The target was a bacterial Ada DNA repair metal-binding domain-containing protein.

Target sequence: MTSPDPTPKLYQLVGPDGTRYSSPDKGTLGGYRKERRYGRLDCKAARRALATGRGYEQQRVFFADEAAAIAAGYRPCAVCMPEAYKAWKTKG

Starting nanobody, numbered sequentially along the chain: QVQLQESGGGLVQAGGSLRLSCAASGNISSDYQTGWYRQAPGKERELVAGINFRGIIFYADSVKGRFTISRDNAKNTVYLQMNSLKPEDTAVYYCAVREYDTSQPYRFYSYWGQGTQVTVSS

A model of the two together, with the target as the first chain:
Amino acid sequence: MTSPDPTPKLYQLVGPDGTRYSSPDKGTLGGYRKERRYGRLDCKAARRALATGRGYEQQRVFFADEAAAIAAGYRPCAVCMPEAYKAWKTKG
Amino acid sequence: QVQLQESGGGLVQAGGSLRLSCAASGNISSDYQTGWYRQAPGKERELVAGINFRGIIFYADSVKGRFTISRDNAKNTVYLQMNSLKPEDTAVYYCAVREYDTSQPYRFYSYWGQGTQVTVSS
């Protein structure tokens, strides 16, 4: 069951209070902390930003779930989560 | 800048209730996040409940349905109502306030109270 890899990949996640922590689990959502935006891991806009290498990766974070992202004060990405974004805008 | 004073801790029987208060000297505005943390001996400090700067409330799974966080901005005070207490809730409870950095909004400064002991006997 346990992998023999002695140095597992660690991701930077953001908890519900906005603090970062390291985890071997990537989580289910990605984030961009400079604008406090969260979205799907497969978001094409996020993948384009990562490919440009213009500092996006240094601000890239992850969330265990949407509840954590919302509690941390992040807003949903209008590109990959348009319904969540619409609801966020309406509720204020 | 912001100083925090917790109160309301003590010894209580399992099943009982306590209400913690955190009074702030300074303005707790919509630009601040507030929260309650706890640390049991030999454990890491964990977030119990929080209110973000948009007013969204978070609870740890271990306290959902039993604990209620609230905020009285007129009194600069944050409360934690703790009901149905269990021995595993025994810990030092800390109030925290987080102020975002105006130049880099993804960074923030944290202010902590000194903590209040909560002991739940079985």
């Amino acid at each position: 069951m346990t992998s023999p890899d002695p140095t597992p990949k660690l991701y930077q996640l953001v908890g519900p209070d906005g603090t970062r922590y390291s985890s071997p689990d990537k989580g289910t959502l990605g984030g961009y902390r400079k604008e406090r935006r969260y979205g799907r891991l497969d978001c094409k806009a996020a993948r384009r930003a990562l490919a440009t290498g213009r500092g996006y990766e240094q601000q890239r974070v992850f969330f265990a779930d949407e509840a954590a992202a919302i509690a941390a004060g992040y807003r949903p990405c209008a590109v990959c989560m348009p319904e969540a974004y619409k609801a966020w805008k309406t509720k204020g | 800048q912001v100083q925090l004073q917790e109160s309301g801790g003590g010894l209580v029987q399992a099943g009982g209730s306590l209400r913690l208060s955190c009074a702030a000297s300074g303005n707790i505005s919509s630009d601040y996040q507030t929260g309650w943390y706890r640390q049991a001996p030999g454990k890491e400090r964990e977030l119990v409940a929080g209110i973000n700067f948009r007013g969204i409330i978070f609870y740890a799974d271990s306290v959902k349905g039993r604990f209620t966080i609230s905020r009285d901005n007129a009194k600069n005070t944050v409360y934690l109502q703790m009901n149905s207490l269990k021995p595993e809730d025994t810990a030092v409870y800390y109030c925290a306030v987080r102020e975002y950095d105006t130049s880099q909004p993804y960074r923030f400064y944290s202010y902590w109270g000194q903590g209040t002991q909560v002991t739940v006997s079985s």

All structures and outcomes described here are computed predictions that have not been checked by experiment.

## Trial 1: Positions 33, 58 and 104

With the starting nanobody as the template, glutamine 33 was changed to leucine, phenylalanine 58 to tyrosine and glutamine 104 to asparagine. Gln33 (CDR1) had hydrogen-bonded to the backbone of target Asp17, Phe58 (CDR2) had rested against target Pro16 and Ala71, and Gln104 (CDR3) had no regular partner.

Predicted binding was far weaker. The variant could not be placed reliably on the target, so contacts offered no explanation.

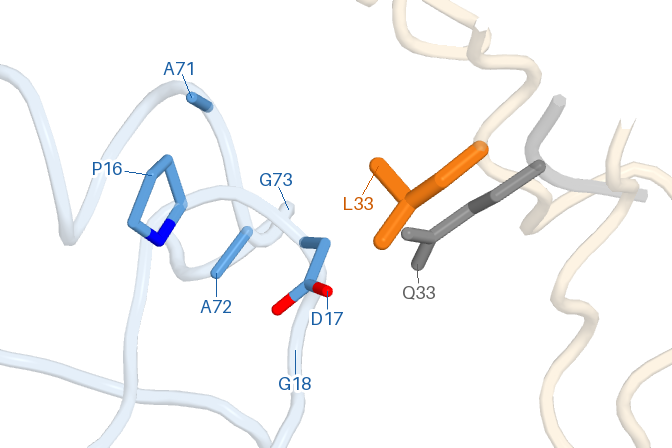
Glutamine 33 to leucine near target Pro16, Asp17 and Ala71, with the old side chain gray, the new one orange and target residues blue. In every panel, a dashed line is a polar contact in that particular model; the description keeps to bonds found in a majority of the models.

## Trial 2: Positions 54 and 56

In CDR2, arginine 54 was changed to tyrosine and isoleucine 56 to methionine. Arg54 had lain against target Trp88 and hydrogen-bonded to the backbone of target Gly92, while Ile56 had touched target Ile70.

The pair was inferior by the score. No dependable binding geometry emerged to show which substitution was responsible.

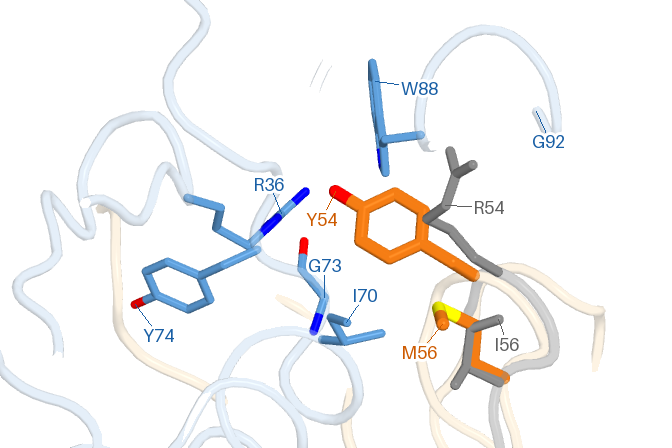
Arginine 54 to tyrosine and isoleucine 56 to methionine, overlaid on the template's pose near target Ile70, Trp88 and Gly92.

## Trial 3: Positions 58, 100 and 108

This trial changed phenylalanine 58 to tyrosine and, in CDR3, tyrosine 100 to arginine and phenylalanine 108 to tyrosine. On the target, Phe58 had contacted Pro16 and Ala71, Tyr100 had met Arg36, and Phe108 had covered Gly18.

Predicted affinity decreased, and the binder's placement was uncertain. An arginine near target Arg36 might have been repelled, but that substitution was not tried alone.

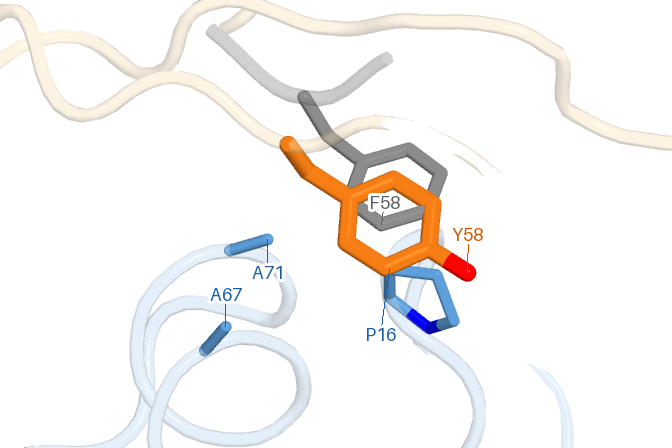
Phenylalanine 58 to tyrosine beside target Pro16, Ala67 and Ala71.

## Trial 4: Position 106

The only substitution was tyrosine 106 to serine, in CDR3. The tyrosine had packed against target Arg33, Lys34 and Gln59.

The change was expected to hurt. Ser106 touched target Arg33 and hydrogen-bonded to it through its own backbone, but lost the other two partners. Binder Phe53 also lost its packing. Serine was probably too small to replace a ring lying along these long side chains.

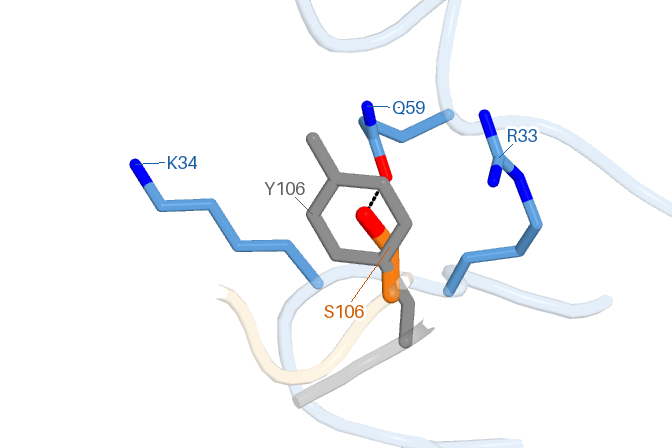
Tyrosine 106 to serine beside target Arg33, Lys34 and Gln59.

## Trial 5: Position 58

Changing phenylalanine 58 to proline replaced the aromatic ring that had met target Pro16 and Ala71.

This was predicted to destabilize the complex greatly, and no reliable pose was found. Proline has little reach and lacks a backbone amide hydrogen, so it may have both removed the packing and distorted the binder's strand.

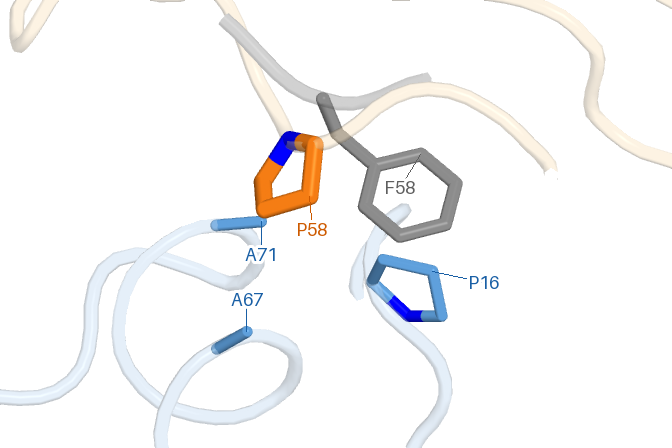
Phenylalanine 58 to proline, overlaid on the template's pose near target Pro16, Ala67 and Ala71.

## Trial 6: Positions 52, 58 and 100

The substitutions were asparagine 52 to threonine, phenylalanine 58 to threonine and tyrosine 100 to glutamine. Asn52, in CDR2, had hydrogen-bonded to the backbone of target Ile70 and Ala71. Phe58 had covered target Pro16 and Ala71, and Tyr100 had leaned on target Arg36.

By the score, the variant was far inferior. Its position on the target was unresolved, though losing two rings and a hydrogen-bonding amide together was a plausible cause.

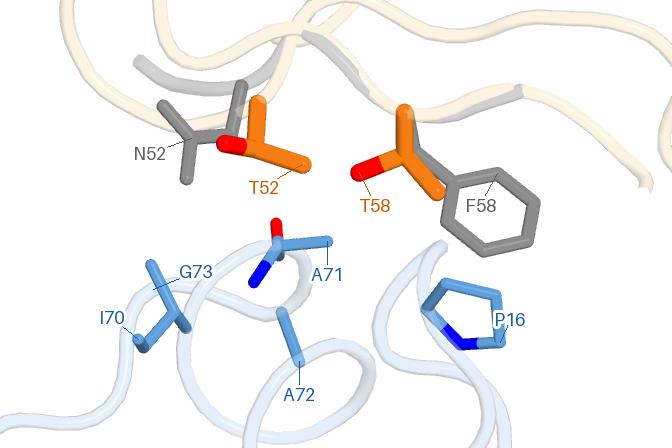
Asparagine 52 to threonine and phenylalanine 58 to threonine, overlaid on the template's pose near target Pro16, Ile70 and Ala71.

## Trial 7: Positions 53 and 105

Phenylalanine 53 was changed to leucine in CDR2, and proline 105 to arginine in CDR3. Phe53 had packed against target Arg36 and Gly73, and the backbone of Pro105 had hydrogen-bonded to that same arginine.

Predicted binding was weaker. Leu53 only grazed target Arg36, while Arg105 kept the backbone bond but brought its positive charge close to that residue. Reduced packing and repulsion could both have contributed.

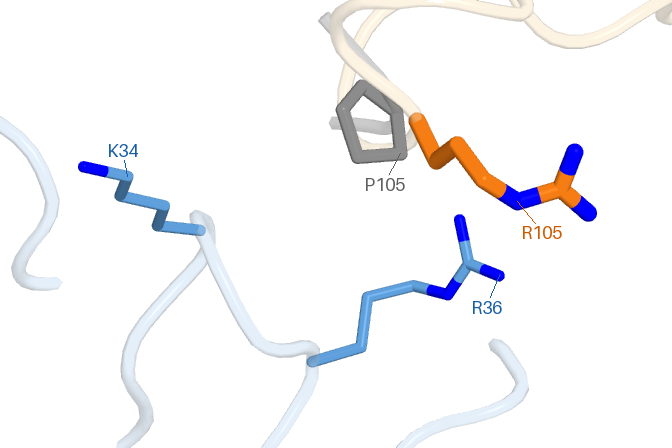
Proline 105 to arginine beside target Lys34 and Arg36.

## Trial 8: Positions 58 and 105

This trial changed phenylalanine 58 to tryptophan and proline 105 to glutamine. Phe58 had sat against target Pro16 and Ala71, and the Pro105 backbone had bonded to target Arg36.

Predicted affinity increased, and the variant became the template. Trp58 kept both partners, while the Gln105 backbone bonded to target Arg33. Binder Asp31 gained a salt bridge to target Arg36, and binder Tyr100 a hydrogen bond to the backbone of target Arg33, although binder Arg98 lost its salt bridge to target Asp17. The larger ring may have covered the nonpolar patch more fully, or removing proline may have let CDR3 settle differently.

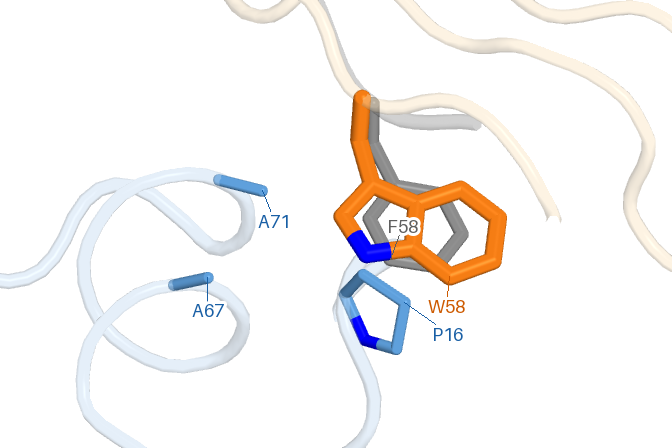
Phenylalanine 58 to tryptophan beside target Pro16, Ala67 and Ala71.

## Trial 9: Positions 53 and 56

Within CDR2, phenylalanine 53 was changed to threonine and isoleucine 56 to arginine. Phe53 had touched target Arg36 and Gly73, and Ile56 had touched target Ile70.

Together they were expected to hurt badly. Without a trustworthy pose, the cause remained open. The lost ring was one candidate, and added positive charge facing a site with several basic residues was another.

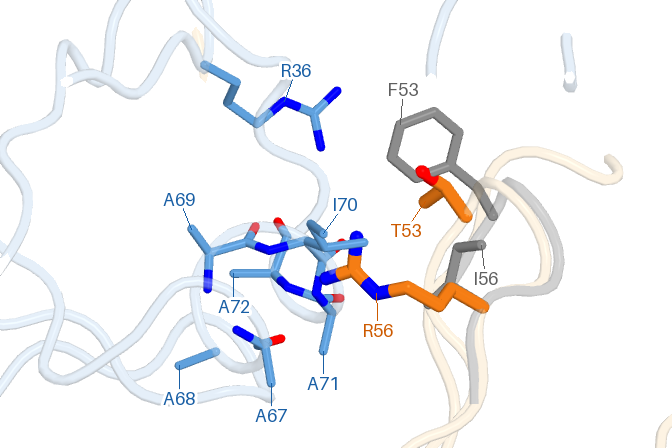
Isoleucine 56 to arginine and phenylalanine 53 to threonine, overlaid on the template's pose near target Arg36, Ile70 and Ala71.

## Trial 10: Position 56

The single substitution was isoleucine 56 to aspartate. The isoleucine had rested on Ile70, in a target helix.

The change was predicted to stabilize the complex and was carried into the template. Asp56 still packed against target Ile70 and added a salt bridge to target Lys91. The gain probably came from pairing with a nearby charge while preserving the existing contact.

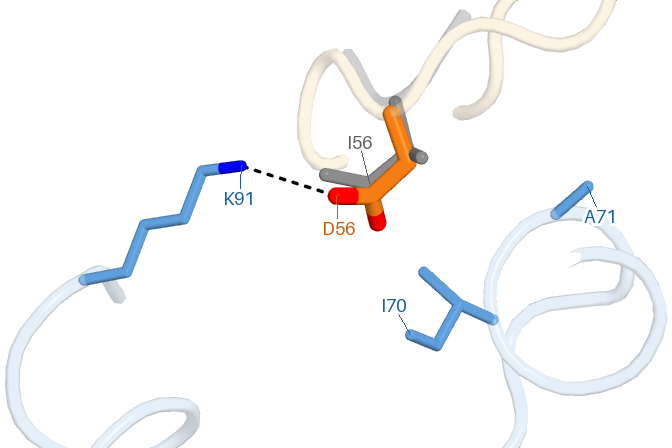
Isoleucine 56 to aspartate beside target Ile70, Ala71 and Lys91.

## Trial 11: Positions 56, 100 and 106

Aspartate 56 was changed to glycine, tyrosine 100 to tryptophan and tyrosine 106 to leucine. On the target, Asp56 had engaged Ile70 and Lys91, Tyr100 had contacted Arg36 and the Arg33 backbone, and Tyr106 had spanned Arg33, Lys34 and Gln59.

Predicted affinity decreased sharply. Gly56 lost the salt bridge and most of the packing, Trp100 kept target Arg36 but lost the hydrogen bond, and Leu106 no longer reached target Lys34. These losses likely added up.

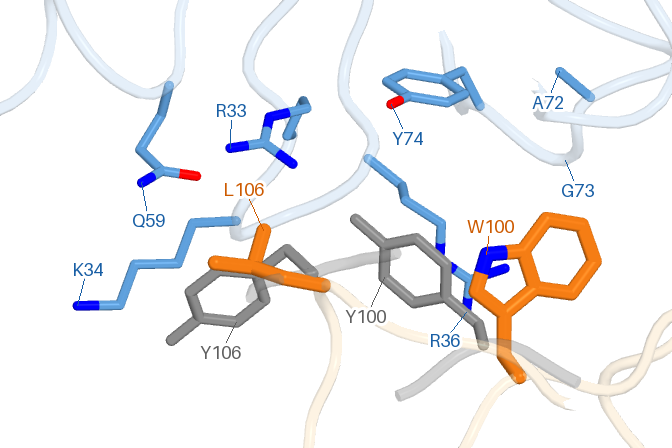
Tyrosine 106 to leucine and tyrosine 100 to tryptophan near target Arg33, Lys34, Arg36 and Gln59.

## Trial 12: Positions 31 and 100

The substitutions were aspartate 31 to proline, in CDR1, and tyrosine 100 to glutamate. Asp31 had formed a salt bridge with target Arg36. Tyr100 had packed against that arginine and bonded to the backbone of target Arg33.

Predicted binding was much weaker. Neither new residue held a lasting contact, the binder shifted, and its Arg98 lost contacts with target Asp17 and Thr19. Removing two partners of target Arg36 probably unseated the binder, even though glutamate offered a complementary charge.

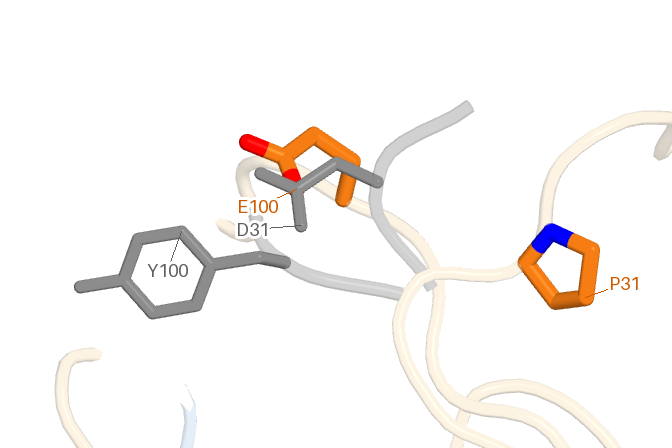
Tyrosine 100 to glutamate and aspartate 31 to proline, with the template overlaid on the variant's pose.

## Trial 13: Positions 33, 104 and 108

This trial changed glutamine 33 to phenylalanine, glutamine 104 to asparagine and phenylalanine 108 to leucine. Gln33 had touched target Asp17 and bonded to the backbone of target Ala71, Gln104 had no consistent partner, and Phe108 had lain on target Gly18.

The variant was superior by the score and became the template. Phe33 packed against target Pro16 and Asp17, Leu108 reached target Gly18 and Thr19, and Asn104 stayed unengaged. Binder Arg98 regained its salt bridge to target Asp17, and binder Tyr100 moved its hydrogen bond to the backbone of target Ala72. A closer fit around the target's Pro16 to Thr19 stretch was the likely reason, though no substitution was isolated.

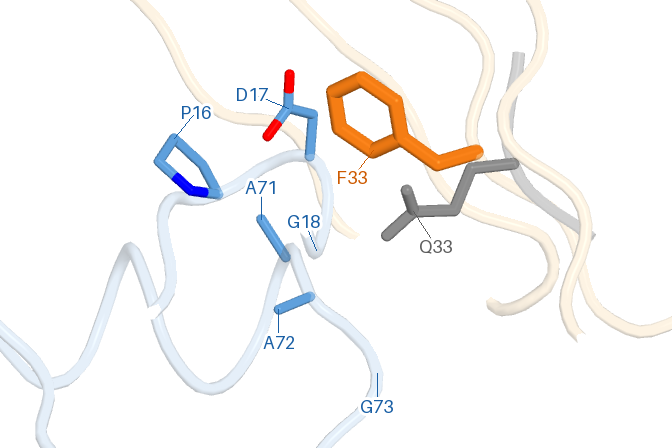
Glutamine 33 to phenylalanine near target Pro16, Asp17 and Ala71.

## Trial 14: Positions 31 and 56

Aspartate 31 was changed to glutamine and aspartate 56 to tyrosine. They had formed salt bridges with target Arg36 and Lys91, respectively, and Asp56 had also touched target Ile70.

Predicted affinity was essentially unchanged, and the template was kept. Both bridges disappeared, but Tyr56 packed against target Ile70 and Ala71, and binder Tyr32 gained packing and a hydrogen bond with target Ala72. The new contacts may have offset the lost charge pairs.

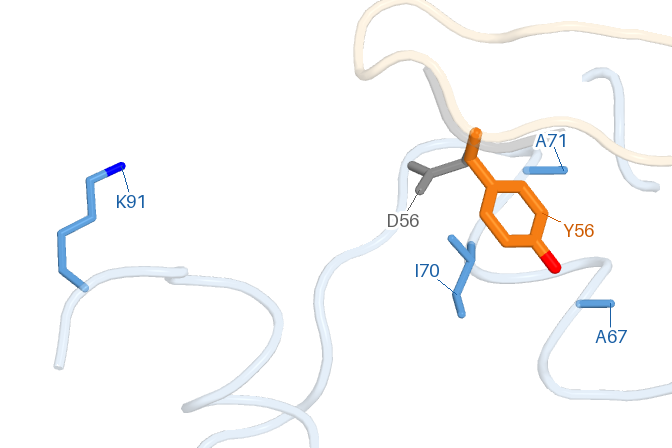
Aspartate 56 to tyrosine beside target Ile70, Ala71 and Lys91.

## Trial 15: Positions 33 and 54

Here phenylalanine 33 was changed to valine and arginine 54 to tyrosine. Phe33 had covered target Pro16 and Asp17, while Arg54 had lain against target Trp88 and bonded to its backbone.

The pair was predicted to destabilize the complex severely, and the binding geometry was unclear. Tyrosine 54 had also featured in trial 2, hinting that the arginine mattered, but valine's shorter reach could equally have contributed.

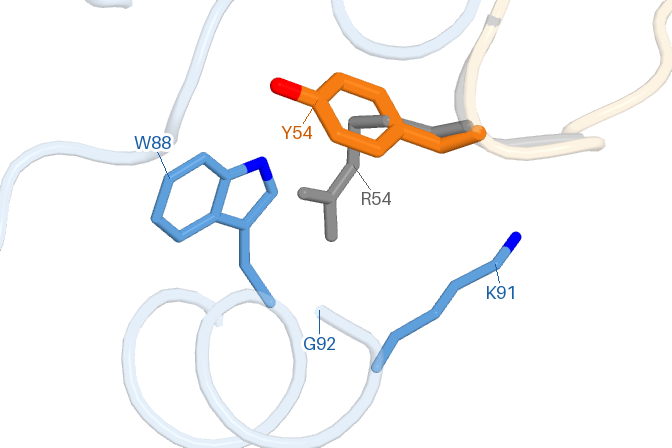
Arginine 54 to tyrosine, overlaid on the template's pose near target Trp88, Lys91 and Gly92.

## Trial 16: Positions 33 and 58

The substitutions were phenylalanine 33 to histidine and tryptophan 58 to tyrosine. Both old rings had touched target Pro16, with Phe33 also on target Asp17 and Trp58 on target Ala67 and Ala71.

This variant was inferior by the score. His33 retained only target Asp17, and Tyr58 only target Pro16. Smaller, more polar rings probably covered the nonpolar proline and alanines less well.

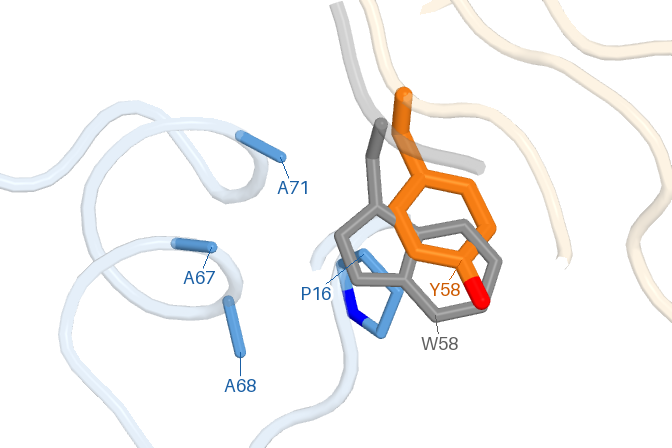
Tryptophan 58 to tyrosine beside target Pro16, Ala67 and Ala71.

## Trial 17: Positions 52, 106 and 108

Asparagine 52 was changed to threonine, tyrosine 106 to arginine and leucine 108 to asparagine. On the target, Asn52 had bonded to the Ile70 and Ala71 backbone, Tyr106 had lain along Arg33 and Lys34, and Leu108 had met Gly18 and Thr19.

The combination was expected to hurt. Thr52 touched target Ala71 without the hydrogen bonds, and neither Arg106 nor Asn108 found a stable partner. These losses probably explained the result, with arginine perhaps ill suited to facing two basic residues.

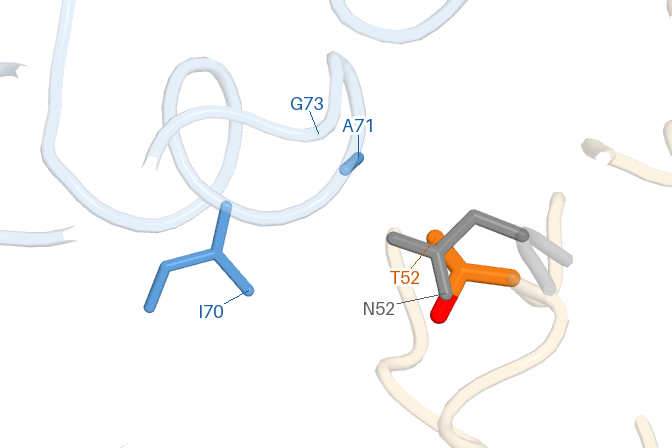
Asparagine 52 to threonine beside target Ile70, Ala71 and Gly73.

## What the predictions favored

The best design came from trial 13, and its predicted binding was far stronger than the starting nanobody's: QVQLQESGGGLVQAGGSLRLSCAASGNISSDYFTGWYRQAPGKERELVAGINFRGDIWYADSVKGRFTISRDNAKNTVYLQMNSLKPEDTAVYYCAVREYDTSNQYRLYSYWGQGTQVTVSS

It carried Trp58 and Gln105 from trial 8, Asp56 from trial 10, and Phe33, Asn104 and Leu108 from trial 13. Its interface was modelled with confidence.

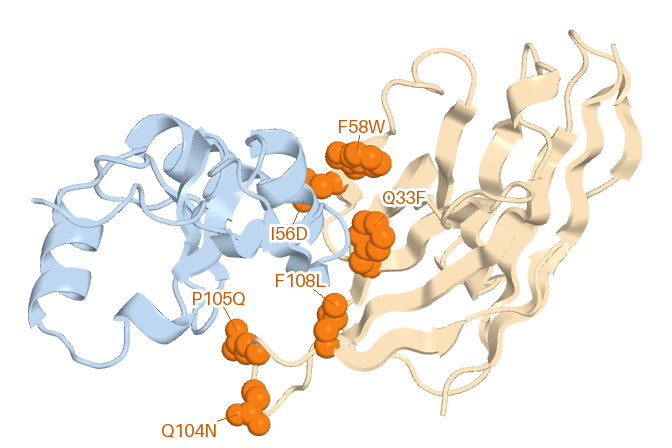
The final complex, with the target pale blue, the binder pale orange and side chains that differ from the start as orange spheres.

The predictions favored nonpolar cover around the target's Pro16 and the neighboring helix alanines: large rings at binder positions 33 and 58, with leucine at 108 over target Gly18 and Thr19. Target Asp17 took polar partners, a hydrogen bond from the binder's framework Tyr37 and a salt bridge from its Arg98. In CDR2, the preferred design kept Asn52 for hydrogen bonds to the helix backbone and Arg54 against target Trp88.

Along the target's basic Arg33, Lys34 and Arg36, the predictions favored tyrosines at binder positions 100 and 106 and a neutral, hydrogen-bonding glutamine at 105. Binder aspartates at 31 and 56 suited target Arg36 and Lys91, although glutamine and tyrosine together did about as well. Only Asp56 was shown to be a predicted gain on its own.

The clearest things to avoid, each tried alone, were proline at binder position 58 and serine at 106. Combined substitutions argued more tentatively against arginine at 56, 100, 105 or 106, tyrosine at 54 or 58, threonine at 52, and smaller side chains in place of Phe33 or Phe53.